# Reading a minibinder's interface with PhnH

Our target is PhnH, a protein of the bacterial phosphonate C-P lyase system.

Target sequence: MTETGDFSAGFSDGLRTGLANPAEDAQGIFRAALDAMSRPGTIITLNQELAPPPPLGTATAAILLALADRDTPVWLGTSLSNPDISGFLRFHTGAAVTTSPGAAGFAVTEGVPDLPLDAFSLGEDEYPDRSTTLIMQVEDLSSDGPIVLTGPGIETGIEIGRRIQIGGVAKSFWSARSNLSALFPRGLDLFFCSGNRLAALPRTTTAKITETGE

Starting binder: QEDIKKFLAKAFRRAMKGWLNVLAEFFEKPDEDPDEELEKEKKEIEEDADKVLELVLEIEEEEEEEEQ

Structure prediction before any mutation:
């Protein structure tokens, strides 16, 4: 905003609507998020109508509106750090926006975070659930991609993991995430969101990138 | 309204975190096939969360009736 700008035009009016039926919609979103964490790599489409301030995505906003409150500060990556988004989140969830990644209950980024993953809260050995939930907005979510997932909640078999495509996430991210496994039970649990679609990777899921290009 | 939304978000978030703790417990036992036990725990978490929602909706209904 410039000092001489039209603040009323640039102000998102914190009245951008949240969930149409807050309690029922929050339950639907919670069940979708739980399903995604229970079956890592499964892509789920959310049906709740939301119009969050761009570039905040619909699935990202849904997760935050259902799960965030003033006990879960939200850290926003640079491209998402604007007054329209922070105002929207404060109005609908009561959550503060934090500039400290280690204090975040939720972190939201466009693509790969521009800081080390261990700058977020990884929880503690006795309380690993006191960790940041990282929501990454990504270019694409689709099945049958080069990422092979294994771990609890994924069917076991001789050749099998679950395959997924997650667009716009560099190989260096996957290496950095894999390095966090040495800190188990500390770690991060992830959502990937593209539009109104989401998938999840809890810290218990191993992701390997195949070089199939073949 | 605000208090009810906060209560529900906290309950759902705690349920999600509880599920992630269940996953971590089974991750530490890699030679076991936990699918049946995981599904049972998931259903219990969902049922508990549904009870919280039912309470929230009853409170909202009572508040609306008192305002009339």
């Amino acid at each position: 905003m410039t000092e001489t700008g039209d603040f009323s035009a640039g102000f998102s009016d914190g009245l951008r609507t949240g969930l149409a039926n807050p309690a029922e919609d929050a339950q639907g979103i919670f069940r979708a998020a739980l399903d995604a964490m229970s079956r890592p790599g499964t892509i789920i489409t959310l049906n709740q109508e939301l119009a969050p301030p761009p570039p905040l995505g619909t699935a990202t906003a849904a997760i935050l509106l259902a799960l965030a409150d003033r006990d879960t500060p939200v850290w926003l990556g640079t491209s998402l750090s604007n007054p329209d988004i922070s105002g929207f989140l404060r109005f609908h969830t009561g959550a503060a926006v934090t500039t400290s990644p280690g204090a975040a209950g939720f972190a939201v980024t466009e693509g790969v975070p521009d800081l080390p993953l261990d700058a977020f809260s990884l929880g503690e050995d006795e309380y690993p659930d006191r960790s940041t939930t990282l929501i990454m907005q990504v270019e694409d979510l689709s099945s049958d991609g080069p990422i092979v997932l294994t771990g609890p909640g994924i069917e076991t078999g001789i050749e099998i993991g679950r395959r997924i495509q997650i667009g716009g996430v560099a190989k260096s991210f996957w290496s950095a995430r894999s390095n966090l496994s040495a800190l188990f039970p500390r770690g991060l649990d992830l959502f990937f969101c593209s539009g109104n679609r989401l998938a999840a990777l809890p810290r218990t899921t191993t992701a390997k990138i195949t070089e199939t290009g073949e | 309204q605000e208090d009810i939304k906060k209560f529900l978000a906290k309950a759902f978030r705690r349920a999600m975190k509880g599920w992630l703790n269940v996953l971590a417990e089974f991750f530490e036992k890699p030679d076991e096939d936990p699918d049946e036990e995981l599904e049972k725990e998931k259903k219990e978490i969902e049922e508990d969360a549904d009870k919280v929602l039912e309470l929230v909706l009853e409170i909202e209904e009572e508040e609306e009736e008192e305002e009339q």

Every structure and binding outcome here is a computed prediction, and none comes from an assay.

## The helices and the target's Ala23–Leu67 surface

We begin with A9K, on the binder's first helix, where Ala9 rests against the target's Leu67. A9K is expected to leave binding about as is. The lysine hydrogen-bonds to the target's backbone at Leu65 and Ala68, but the binder's Lys10, Lys17 and Asn21 lose contacts, so gains and losses may cancel. The starting design remains our reference, the best so far, on which each swap is made.

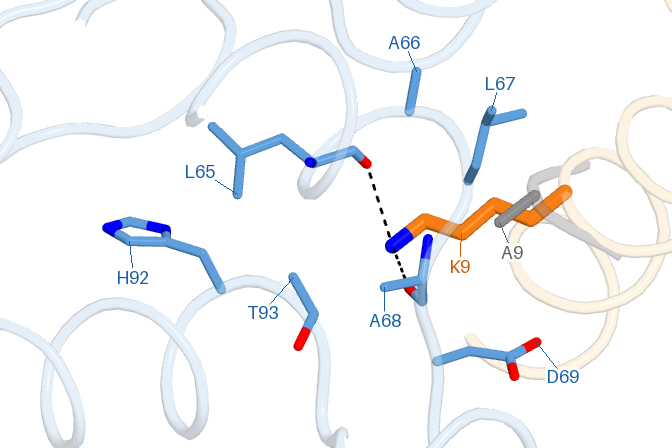
A9K near the target's Leu65, Leu67 and Ala68, with the old side chain gray, the new one orange and target residues blue. Dashes in these pictures mark polar contacts in a single prediction; the text counts only contacts that most of the models share.

Next is L53T, on the second helix, where Leu53 packs against the target's Ala23 and Gln27. With L53T in place, predicted binding rises. Threonine keeps the same partners, so the contacts don't explain the gain, though a smaller, more polar group may sit better beside a glutamine. This design becomes the reference.

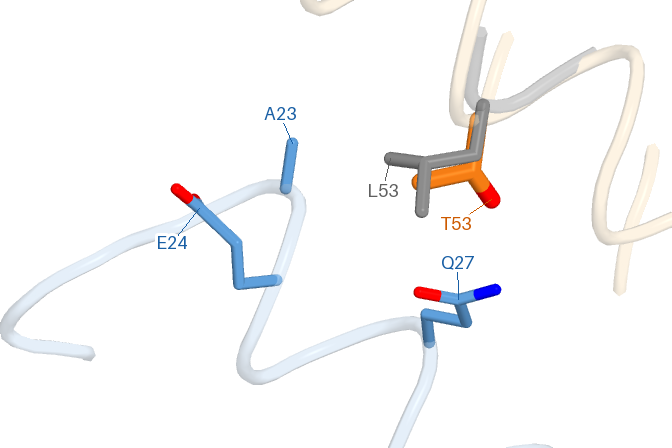
L53T beside the target's Ala23, Glu24 and Gln27.

D3E lengthens an acidic binder residue that has no steady contact with the target. Once D3E is in the sequence, predicted affinity is much lower. Glu3 finds no partner either, yet the pose shifts: the binder's Ile4 replaces Leu8 on the target's Ala23, and its Phe12 leaves the target's Ala26 and Gln27. Nothing local accounts for this, and we keep the reference.

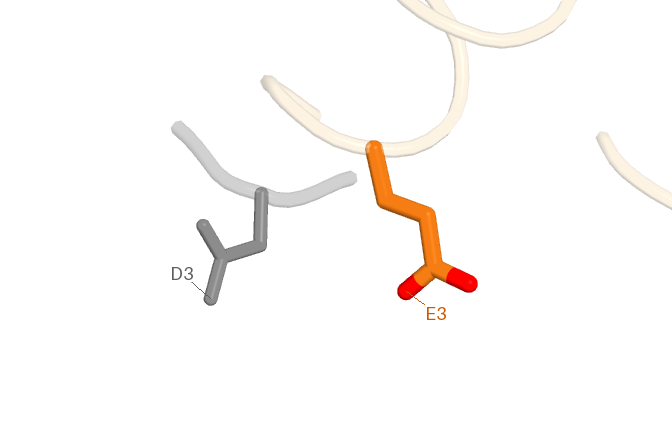
D3E, with the old binder laid onto the new pose and no target residue near enough to draw.

Now take F12L. The binder's Phe12 lies across the target's Ala26, Gln27 and Phe30. F12L is expected to leave binding roughly unchanged. Leucine gives up Gln27 but holds the nonpolar partners, which suggests that hydrophobic cover matters more here than a ring. The reference keeps Phe12.

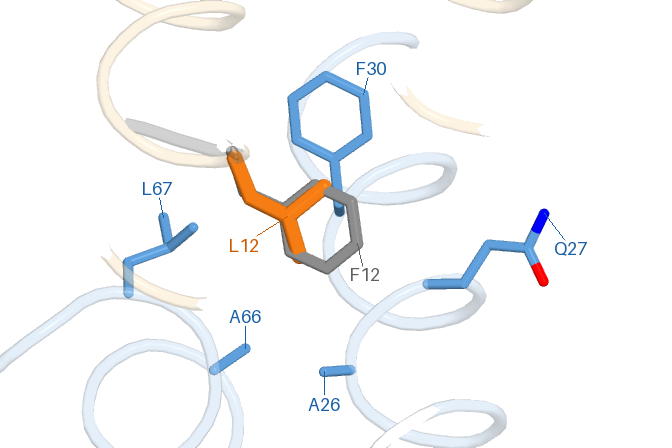
F12L against the target's Ala26, Gln27 and Phe30.

L20F changes a binder leucine that touches the target's Met37 and Asp189. With L20F in place, modelled binding falls sharply. The ring leaves Met37 and reaches the target's Pro128, Asp129 and Arg203, while the binder's Lys17 loses its hydrogen bonds to the target's backbone at Asp129 and Ser131. The ring is probably too bulky, and Leu20 stays.

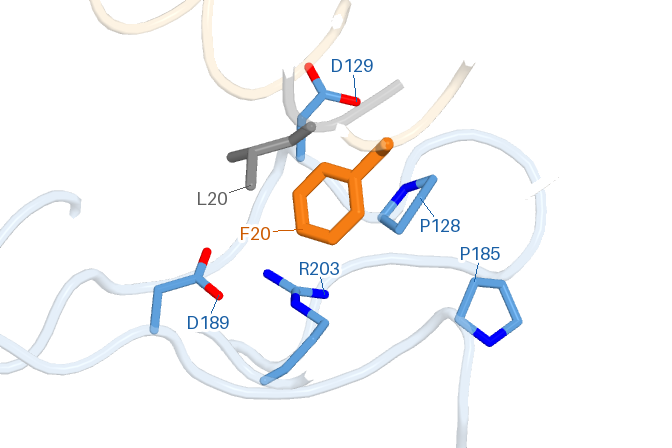
L20F near the target's Pro128, Asp129, Asp189 and Arg203, with the old binder laid onto the new pose.

## The charged positions

Consider E46D. On the second helix, Glu46 packs against the target's Arg31 and Leu34 and forms a salt bridge with Arg31. Once E46D is in the sequence, computed affinity is far lower. Aspartate keeps the bridge but loses the packing, and the pose shifts. Length seems to matter as well as charge, so we retain Glu46.

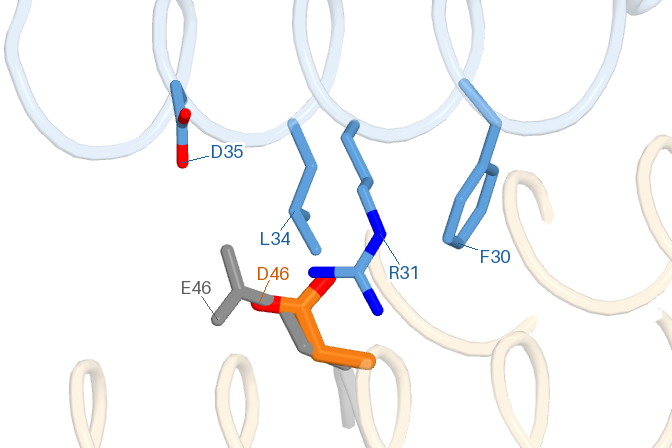
E46D beside the target's Arg31, Leu34 and Asp35.

E36K reverses the charge of a binder residue with no lasting target contact. E36K is expected to weaken binding greatly. The lysine also stays clear of the target, but the pose moves and the binder's Leu8 and Phe12 again lose partners. The contacts offer no direct cause, and the swap is dropped.

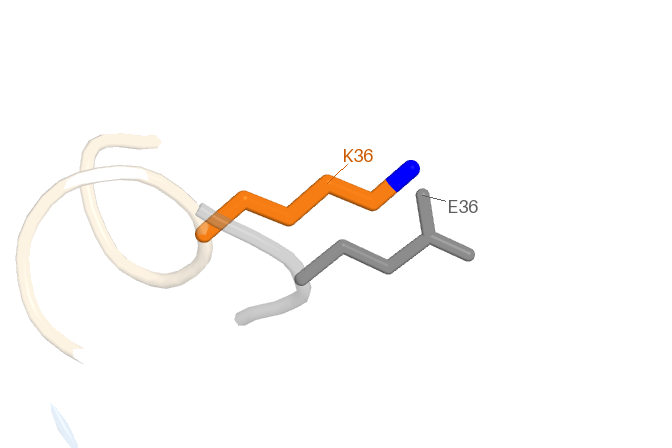
E36K, with no target residue close enough to be shown.

K42H brings us to the binder's Lys42, which lies along the target's Leu34, Asp35 and Ser38. It forms a salt bridge with Asp35, though the target's positive Arg39 is close. With K42H in place, predicted binding falls steeply. Histidine hydrogen-bonds to Asp35 and Ser38, but the bridge is gone and the pose shifts. A mostly neutral ring is probably a poor substitute for the charge, and Lys42 stays.

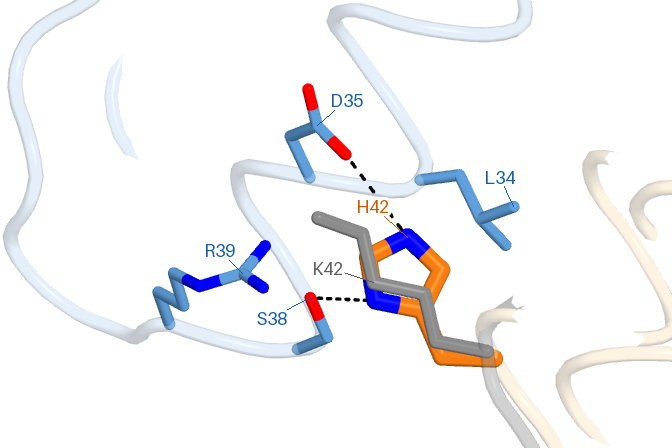
K42H among the target's Leu34, Asp35, Ser38 and Arg39.

In the next step, K6R, the binder's Lys6 starts against the target's like-charged Arg70. Once K6R is in the sequence, predicted affinity is essentially unchanged. Arginine adds a salt bridge to the target's Asp71 but is still beside Arg70, and an exposed charge pair may be worth little. The reference stands.

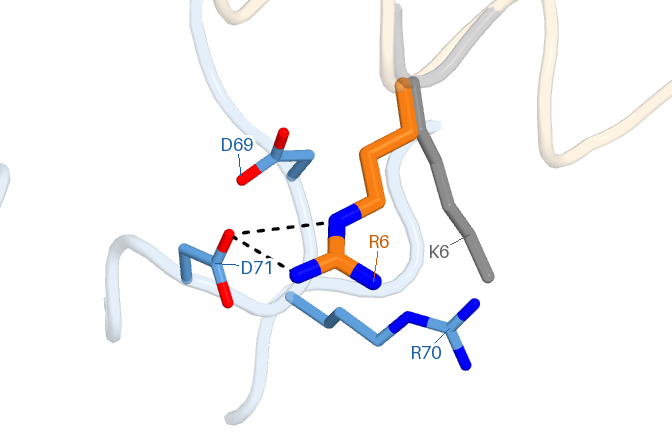
K6R by the target's Asp69, Arg70 and Asp71.

K42Y returns to the binder lysine that pairs with the target's Asp35. K42Y is expected to weaken binding severely. The model cannot place this binder with confidence, so we have no new contacts to read. Losing the charge is a plausible cause, and we keep the lysine.

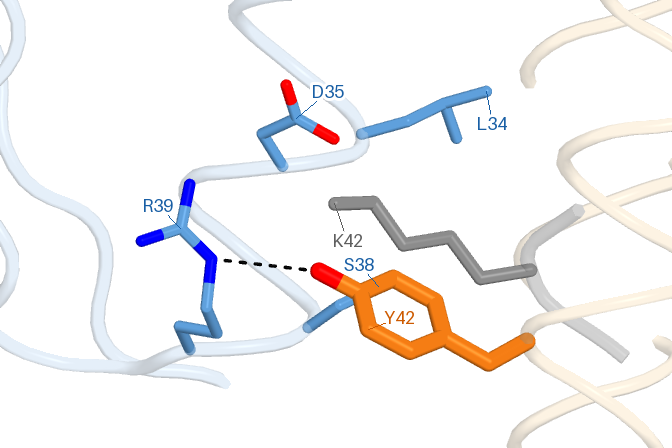
K42Y with the target's Leu34, Asp35, Ser38 and Arg39.

## Around the target's Leu34 and Pro152

L38V shortens the binder's Leu38, which only grazes the target's Pro152 and Gly153. With L38V in place, computed binding falls a long way. Valine makes no steady target contact, but so faint a loss hardly explains the drop. Valine is less comfortable in helices, so the binder's own shape may suffer. Leu38 remains.

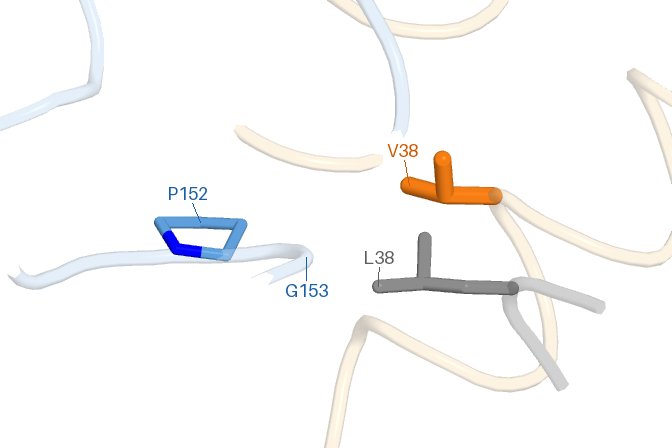
L38V near the target's Pro152 and Gly153.

Now W19F, on the first helix, where Trp19 covers the target's Leu34, Met37 and Ser38. Once W19F is in the sequence, predicted affinity is higher. Phenylalanine keeps Leu34 and Ser38 and lets go of Met37, while the binder's Ile45 now reaches Leu34. The smaller ring may let both helices settle around that leucine. Our reference now carries L53T+W19F.

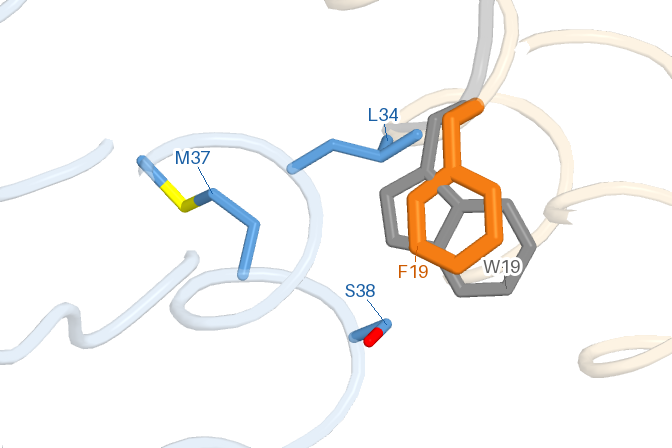
W19F against the target's Leu34, Met37 and Ser38.

D35N neutralizes the binder's own Asp35, which just brushes the target's Glu155. D35N is expected to leave binding much as it is. Asparagine hydrogen-bonds to the target's backbone at Gly153 and Ile154, but at this edge such bonds may only replace bonds to water. We don't carry it forward.

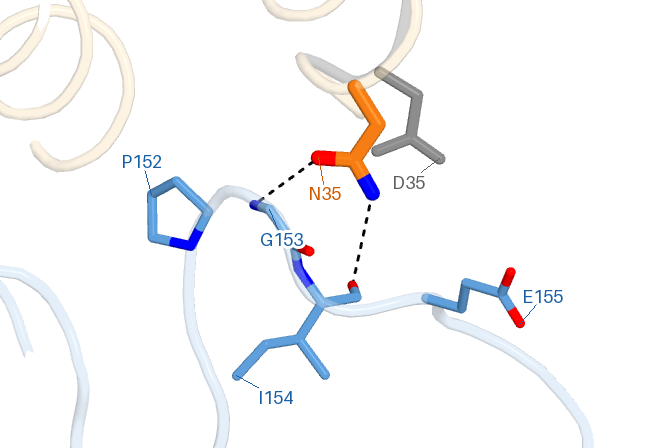
D35N beside the target's Gly153, Ile154 and Glu155.

## The ends of the first helix and its neighbor

F27E alters the far end of the first helix, where Phe27 packs against the target's Pro152, Phe184 and Thr204. With F27E in place, modelled binding falls heavily. Glutamate holds only Phe184, and the pose shifts. A charge is likely unwelcome on this largely nonpolar patch, so Phe27 stays.

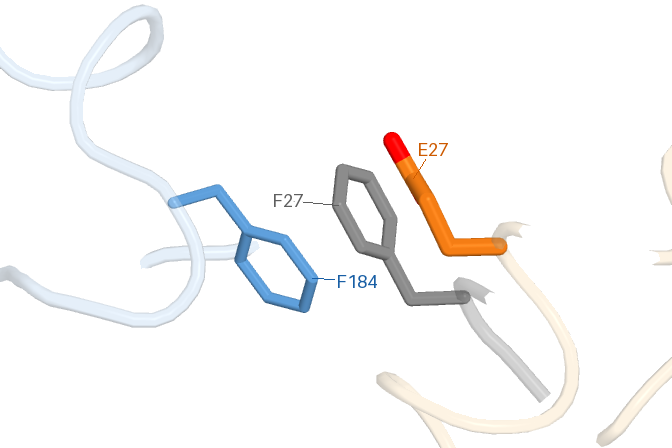
F27E by the target's Phe184, with the old binder laid onto the new pose.

One turn back, A24S adds a hydroxyl to the binder's Ala24, which touches the target's Phe184. Once A24S is in the sequence, computed affinity is about the same. Serine keeps that contact, presumably because it is nearly as small. The reference is unchanged.

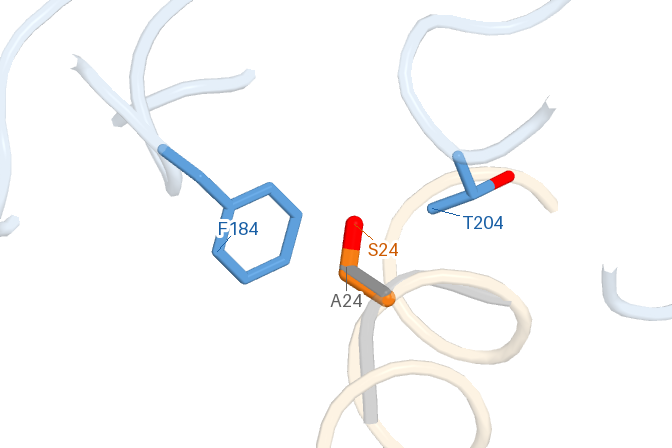
A24S near the target's Phe184 and Thr204.

K5I takes us to the near end of this helix, where Lys5 touches the target's Pro22 and hydrogen-bonds to the backbone of its His92. K5I is expected to make little difference to binding. Isoleucine trades that bond for packing on the target's Ala23, apparently an even exchange. We stay with Lys5.

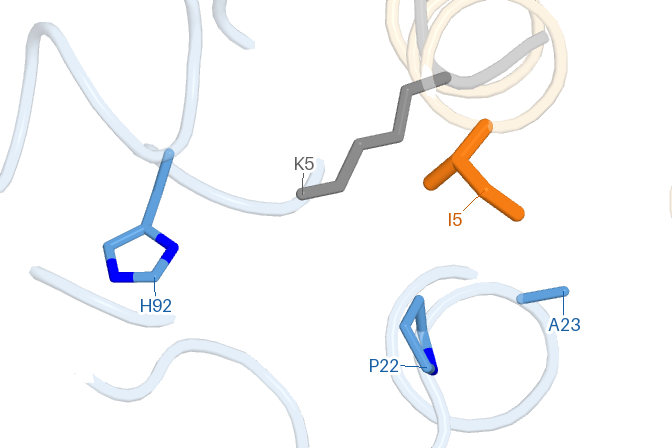
K5I with the target's Pro22, Ala23 and His92.

On the neighboring helix we revisit K42Y, now with Phe19 in the binder. Lys42 here touches the target's Leu34 and still pairs with its Asp35. With K42Y in place, predicted binding falls sharply again. This time we see tyrosine against the target's Leu34, Asp35 and Ser38, with no salt bridge and a shifted pose. As with histidine, packing seems unable to replace the charge, and the swap is set aside.

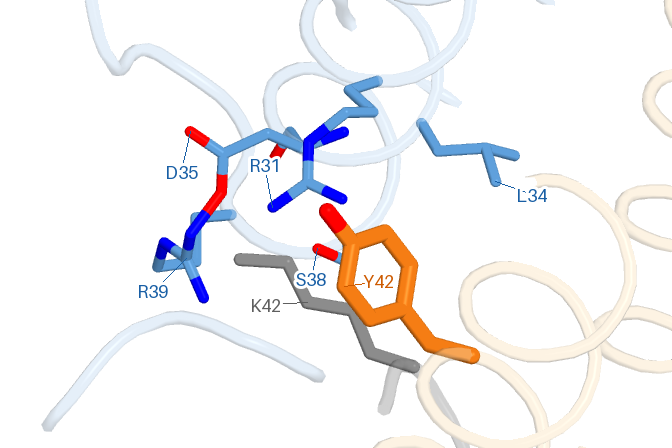
K42Y alongside the target's Arg31, Leu34, Asp35 and Ser38.

F27I goes back to the binder's ring on the target's Pro152, Phe184 and Thr204. Once F27I is in the sequence, predicted affinity is about level. Isoleucine keeps all those partners. Set beside glutamate, this suggests the patch needs a hydrophobic group, aromatic or not. The reference holds.

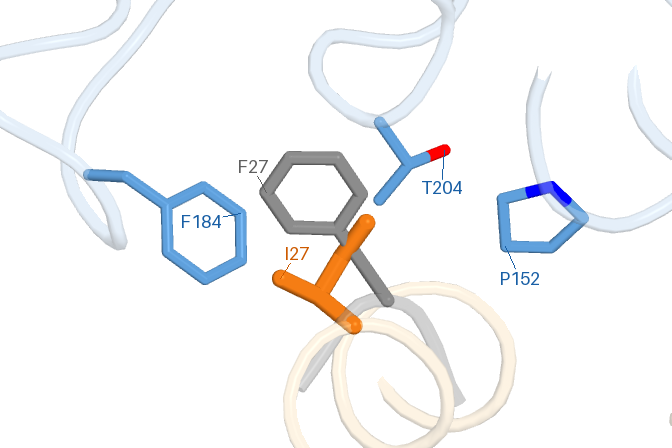
F27I against the target's Pro152, Phe184 and Thr204.

## What PhnH wants from a binder

The best design overall is L53T+W19F, with a confidently modelled interface and better predicted binding than the start.

Its sequence: QEDIKKFLAKAFRRAMKGFLNVLAEFFEKPDEDPDEELEKEKKEIEEDADKVTELVLEIEEEEEEEEQ

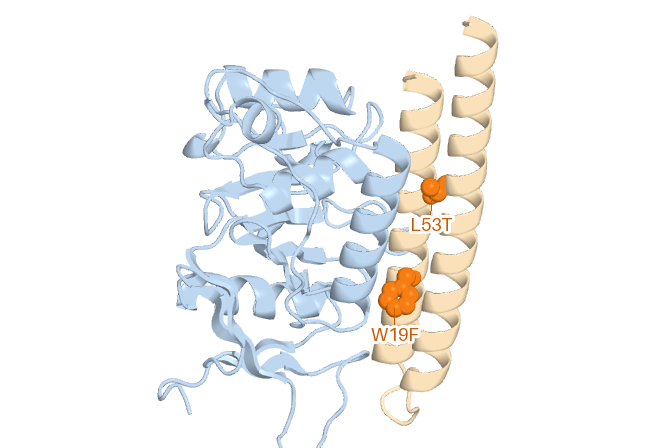
The whole final complex, with the target pale blue, the binder pale orange and the changed side chains as orange spheres.

The predictions favor a hydrophobic face along the binder's first helix. Phenylalanine or leucine at position 12 covers the target's Phe30, phenylalanine suits position 19 better than tryptophan, leucine fits at 20, and phenylalanine or isoleucine serves at 27. The binder's Met16 also packs into this surface, and its Arg13 and Lys17 bond to target loops, though none of these is varied here.

On the second helix, the predictions favor Lys42 opposite the target's Asp35, the full reach of Glu46 toward the target's Arg31, leucine at 38 and threonine at 53. Extra polar contacts from binder positions 6, 9 and 35 bring no clear predicted gain.

They argue against a bulky ring at 20, an acid at 27, histidine or tyrosine at 42, and shortening 38 or 46. D3E and E36K are also disfavored without touching the target. A similar pose shift follows several unrelated swaps, so the modelled fit may be delicate, and even distant changes deserve a check.